Mutating a nanobody against a Geomicrobium HPr domain-containing protein

The target is an HPr domain-containing protein from an unclassified Geomicrobium.

Target sequence: MREAQIITIQLDENQTIFELSHCLSRYKSEVFVKKRVGGALYDVNLKSVLGLINLQLKNDDVVTVYAVGHDSREAVEAAVDFLS

Starting nanobody, numbered sequentially along the chain: QVQLVESGGGLVQPGGSLRLSCAASGFGIRYKSMGWFRQDPGKEREFVAALAGFSGATAYADSVKGRFTISRDNAKNTLYLQMNNPKPEDTAVYYCARKLIVSPTYSPSAYGYWGQGTQVTVSS

Co-folded model of the target and the binder:
Amino acid sequence: MREAQIITIQLDENQTIFELSHCLSRYKSEVFVKKRVGGALYDVNLKSVLGLINLQLKNDDVVTVYAVGHDSREAVEAAVDFLS
Amino acid sequence: QVQLVESGGGLVQPGGSLRLSCAASGFGIRYKSMGWFRQDPGKEREFVAALAGFSGATAYADSVKGRFTISRDNAKNTLYLQMNNPKPEDTAVYYCARKLIVSPTYSPSAYGYWGQGTQVTVSS
Repeated sequence: MREAQIITIQLDENQTIFELSHCLSRYKSEVFVKKRVGGALYDVNLKSVLGLINLQLKNDDVVTVYAVGHDSREAVEAAVDFLS
Repeated sequence: QVQLVESGGGLVQPGGSLRLSCAASGFGIRYKSMGWFRQDPGKEREFVAALAGFSGATAYADSVKGRFTISRDNAKNTLYLQMNNPKPEDTAVYYCARKLIVSPTYSPSAYGYWGQGTQVTVSS
């Protein structure tokens, strides 16, 4: 894993999961979020709309955002800007 | 900790120009809907300009349209308000804020994380 950050989710009502997936499509890196819900660990590709729907990110969730690839730093920075 | 800090206010003559800055910390403004408001003492905050986070679309109050421009610099995490051809009625404290709630209007109640404000005075 080339780049990772731990963040607290702070999405505004007008932001959508489709916008998140779209803004990350310009990066070559695979970008993921890890979230623990109860005893389960979820690890979801942020470019996958279906995966994002199932994860149901909520404000104040503490998650790990990470990326693997050539532009992983820029991809993580973009995801963090969107999600916090 | 989320913070917005306005700067760049001051005294300006009618027909001049002034650029206000709003430095954001604790979040990245690149994909957040942001706005500028202004307030006279004893009055409600008045909408001035908005910048949609994802689309980049802008909106302006009729009283400033054509004279003021909202923009951002993502690398500096800073929102701007360029005030061209200001008028004495533009005298106010200017605030930036982050839009938190979906609203069909640009009501101050849809915004949060307000800065401390910066005074703009347009001489007569």

All structures and changes in binding described here come from calculation, not experiment.

The first design carries L100R in the nanobody's CDR3, and predicted binding is greatly reduced. In the parent, the best design so far, L100 forms a backbone-to-backbone hydrogen bond with target E13. Arginine could in principle make the same bond, yet the mutant cannot be placed reliably on the target. The contacts do not explain why, and the parent is kept.

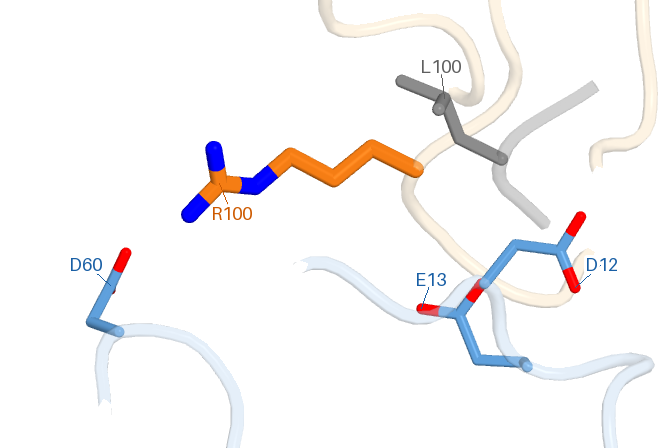
L100R is shown with the old side chain in gray, the new one in orange, and target D12, E13 and D60 in blue. Throughout, dashed lines are the polar contacts of just the one model drawn; some don't hold up in repeat predictions, and the text doesn't count them.

F54S, in CDR2, is strongly disfavored by the calculation. The parent's F54 rests against E19 and H22 in a target helix, whereas the serine variant has no well-defined binding mode. A small polar side chain probably cannot cover the surface that the aromatic ring does.

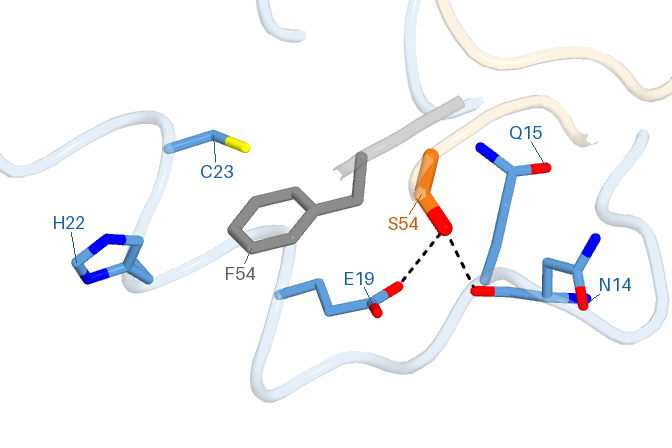
F54S is shown near target E19, H22 and C23.

With Y113S in CDR3, the modelled interaction gets much weaker. Y113 only grazes target Q10, so direct contact hardly accounts for the uncertain placement of the mutant. The tyrosine may instead help support the loop.

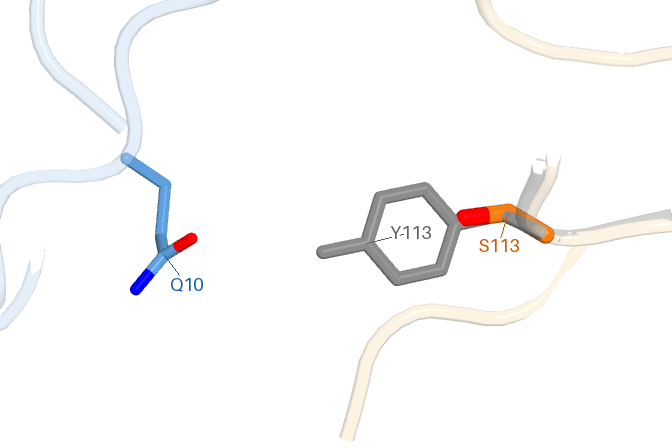
Y113S, overlaid on the parent's pose, is shown beside target Q10.

The next design combines K99R/L100R/I101Q in CDR3, and predicted binding is improved. R100 keeps the backbone bond to target E13 and adds a salt bridge with D12, along with hydrogen bonds to Q10 and the backbone of L11. Its long, positively charged side chain suits this acidic, polar loop. Nanobody position 99 still only brushes target D12 and N14, while Q101 gives up most of the packing that isoleucine made against E13. Nanobody R98 also stops packing against D12, although their salt bridge remains.

The new bonds come from R100, but L100R alone was disfavored, so any benefit appears to depend on one or both neighboring mutations. All three are carried forward in the new parent.

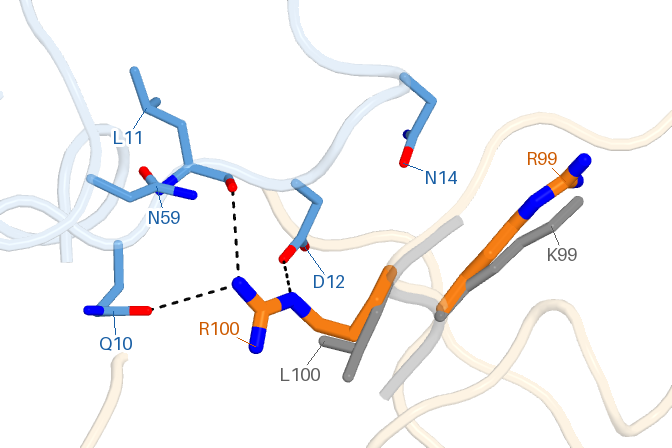
L100R and K99R are shown with target Q10, L11, D12, N14 and N59.

F54V greatly weakens the modelled interaction. The phenylalanine's contact with target E19 and H22 gives way to a complex with no dependable arrangement. Valine is hydrophobic but short, and together with the serine result this suggests that the site needs the reach or flat face of a ring.

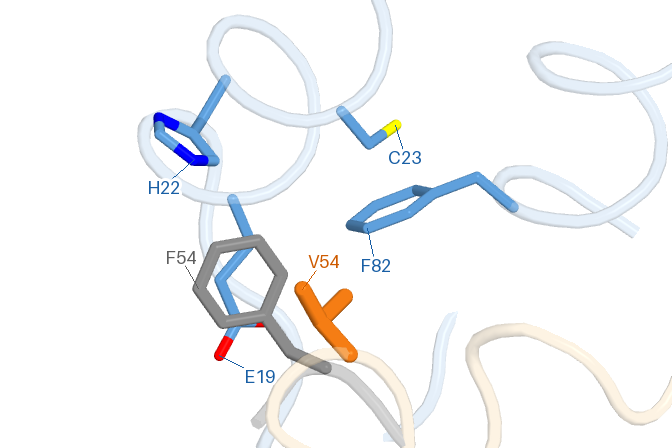
F54V, overlaid on the parent's pose, is shown near target E19, H22, C23 and F82.

For R30Y/K32R/R99K, predicted binding falls sharply. In the parent's CDR1, R30 lies against target A78 and forms a salt bridge with D81. K32 lies along target Q15 and hydrogen bonds to it and to the backbone of Q10, F82 and S84, while R99 in CDR3 makes little contact. Tyrosine cannot supply the salt bridge, and arginine may fit the lysine site poorly. The mutant's position is unresolved, however, and the loss cannot be assigned to one mutation.

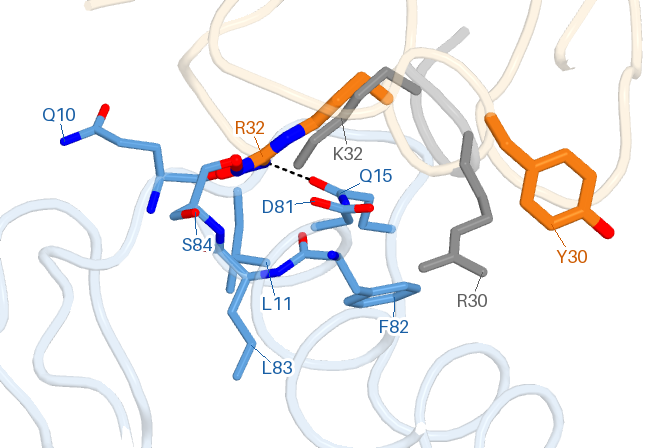
K32R and R30Y are shown with target Q10, Q15, D81, F82 and S84.

The calculation also strongly disfavors R30T/R98K/R99L, and finds no convincing placement for it. Threonine removes the charge that R30 pairs with target D81. Lysine replaces an arginine that bonds to target D12 and the Q10 backbone, and leucine replaces the lightly engaged R99. Disturbing salt bridges on both CDR1 and CDR3 is a plausible cause, though the effects are not separated here.

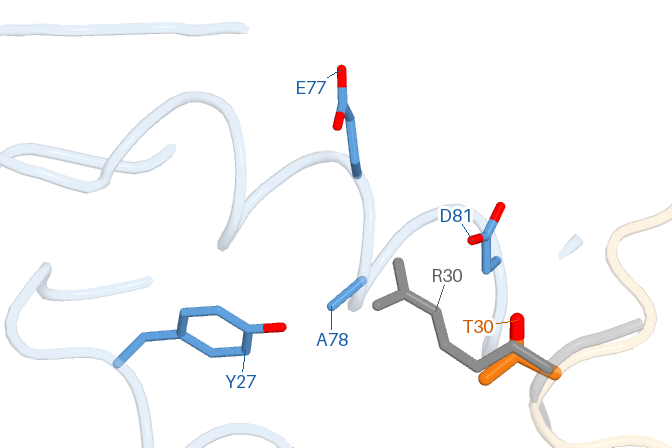
R30T is shown near target Y27, E77, A78 and D81.

Q101N shortens a CDR3 side chain by one methylene group, and predicted binding is greatly reduced. Q101 makes only glancing contact with target E13, which does not explain why the asparagine variant lacks a settled binding mode. An effect on the shape of the loop is possible.

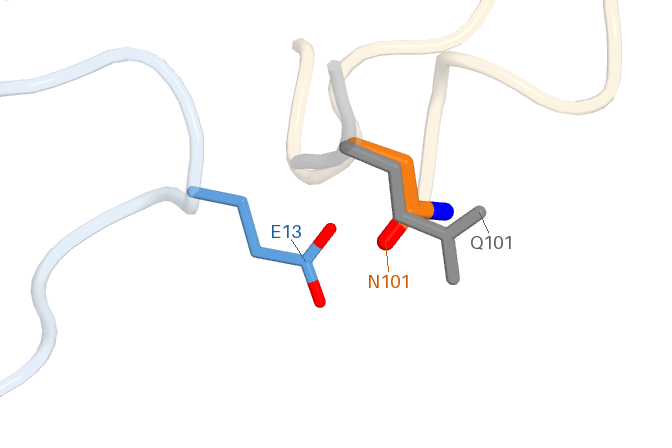
Q101N is shown beside target E13.

R98K on its own makes the modelled interaction much weaker. The parent's R98 forms a salt bridge with target D12 and a hydrogen bond to the Q10 backbone, but the lysine variant cannot be positioned with any certainty. Charge alone seems insufficient. Arginine's broad guanidinium group can probably span both partners in a way that lysine's single amino group cannot.

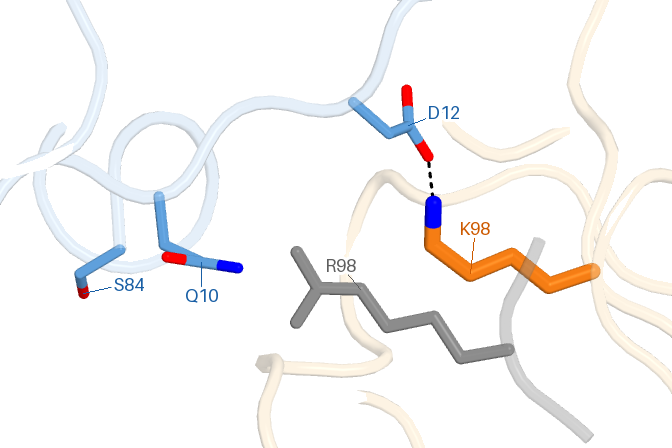
R98K is shown with target Q10, D12 and S84.

A110D, in CDR3, is favored by the calculation. Neither alanine nor aspartate makes lasting contact with the target here. Elsewhere, nanobody R30 now packs against target D81 in addition to forming its salt bridge. The benefit is presumably indirect, perhaps through loop conformation, but the contacts do not establish a cause. The parent now includes D110.

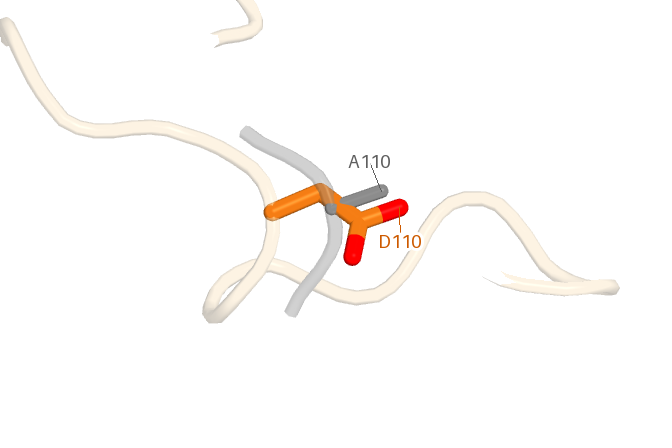
A110D is shown with no target residue close enough to be drawn.

With G28N/K32E/F54Y, predicted binding drops steeply and the complex becomes poorly defined. G28 in CDR1 only skims target D81, and F54Y adds a hydroxyl to the ring that meets target E19 and H22. K32E puts a negative charge where lysine donates hydrogen bonds to backbone carbonyls of target Q10, F82 and S84. That reversal is the most obvious chemical mismatch, but the other mutations may contribute.

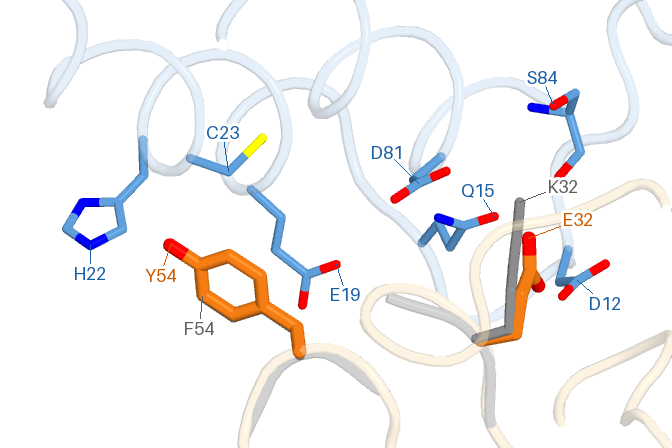
K32E and F54Y, overlaid on the parent's pose, are shown with target D12, Q15, E19, H22, D81 and S84.

K32Y is heavily disfavored as well. The lysine's bonds to target Q15 and the surrounding backbone have no clear counterpart in the mutant, whose placement is unreliable. A rigid, uncharged ring is probably ill suited to a site where a slender chain delivers an amino group to several acceptors.

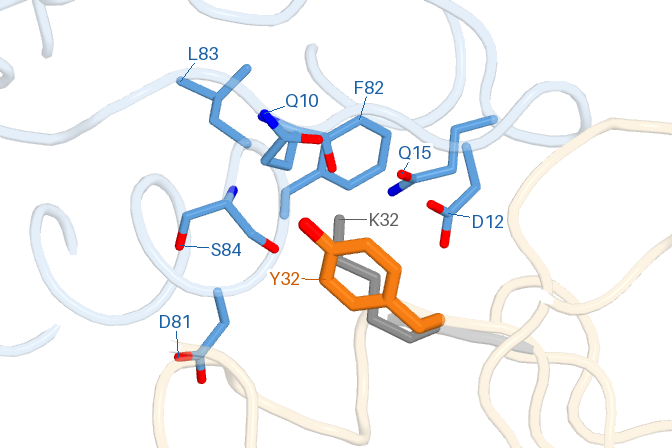
K32Y, overlaid on the parent's pose, is shown with target Q10, Q15, F82 and S84.

The modelled interaction gets far weaker with R100L/V102I/G112D, all in CDR3, and no trustworthy complex emerges. Leucine cannot reproduce the side-chain bonds of R100 to target Q10 and D12. Isoleucine adds bulk where V102 sits against target E13 and N14 and bonds to E13 through its backbone. G112 has no persistent target contact, though replacing a glycine can restrict a loop. Any of these could matter.

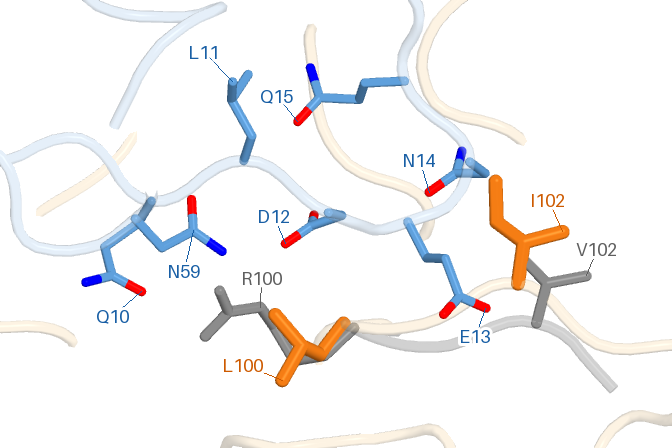
R100L and V102I, overlaid on the parent's pose, are shown with target Q10, D12, E13 and N14.

R100Y greatly reduces predicted binding. Tyrosine preserves the backbone bond with target E13 but loses the salt bridge to D12 and the hydrogen bond to Q10. A bond that the parent makes from the backbone of nanobody Y31 to target Q15 also disappears. With R99 and Q101 in place, the arginine side chain thus appears to contribute much more than bulk.

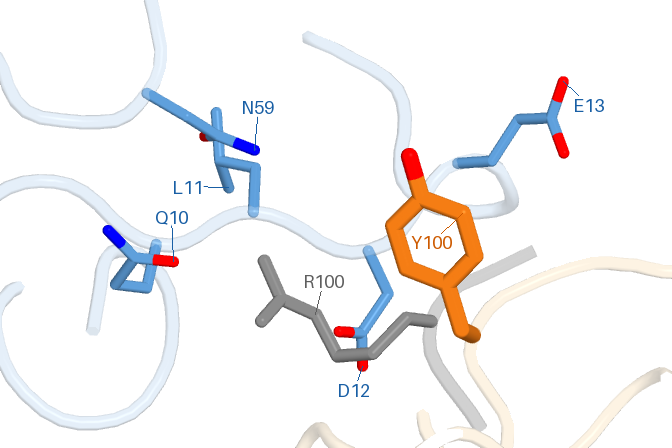
R100Y is shown with target Q10, L11, D12 and E13.

R30I/Y31V/R100E is strongly disfavored, leaving the nanobody's position in doubt. Isoleucine removes the charge that pairs with target D81, and valine replaces the large Y31 ring that nestles against target C23, A78, D81 and F82. Glutamate would put a negative charge near target D12, the salt-bridge partner of R100. Each is a plausible liability, but their shares are unknown.

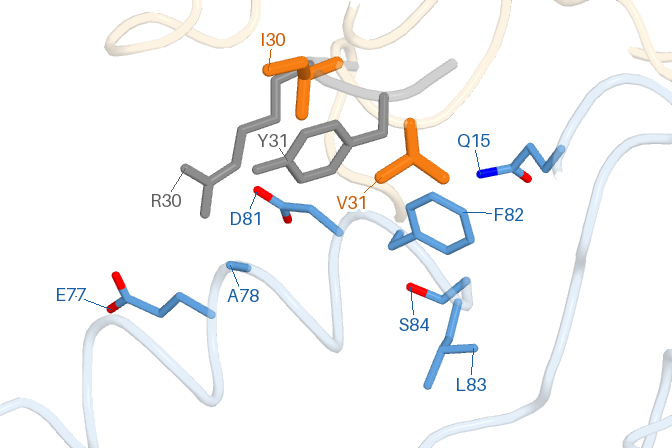
Y31V and R30I, overlaid on the parent's pose, are shown with target Q15, A78, D81 and F82.

With K32R alone, predicted binding is greatly reduced. Arginine retains hydrogen bonds to target Q15 and the backbone of Q10, F82 and S84, and even gains a salt bridge with D12. It loses the lysine's packing against Q15. The contacts do not fully explain so large a drop, though the bulkier group may fit less well. An added salt bridge does not guarantee a better design.

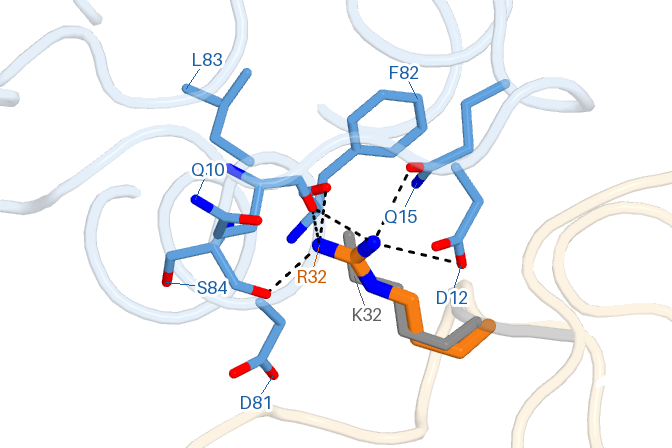
K32R is shown with target Q10, D12, Q15, F82 and S84.

The best design overall carries K99R/L100R/I101Q/A110D. Its predicted binding is greatly improved over the starting nanobody, and its interface is modelled with moderate confidence.

Final sequence: QVQLVESGGGLVQPGGSLRLSCAASGFGIRYKSMGWFRQDPGKEREFVAALAGFSGATAYADSVKGRFTISRDNAKNTLYLQMNNPKPEDTAVYYCARRRQVSPTYSPSDYGYWGQGTQVTVSS

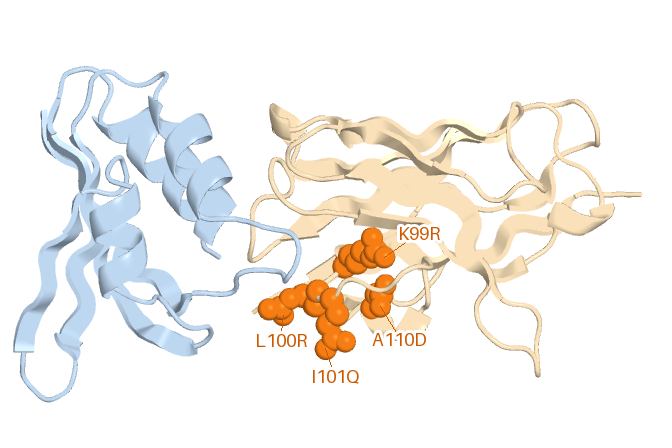
The final complex shows the target in pale blue and the nanobody in pale orange, with mutated side chains as orange spheres.

The predictions favor a binder that presents specific positive side chains to the target's Q10 to Q15 loop. Arginines at nanobody positions 98 and 100 pair with target D12, with R100 favored in the company of R99 and Q101. Lysine at nanobody position 32 links this loop to the backbone of target F82 and S84. The nanobody's S33 bonds to target N14 and its V102 lies against E13 and N14, though neither is tested alone.

On the target's helices, the favored design places F54 against E19 and H22, Y31 against C23, A78, D81 and F82, and R30 in a salt bridge with D81. The evidence for Y31 and R30 rests on contacts and combined mutations. The calculations argue against small side chains at nanobody position 54, tyrosine at 32 or 100, and exchanging lysine and arginine at 32 or 98. They also favor keeping Q101, D110 and Y113, even though these nanobody residues make little or no contact with the target.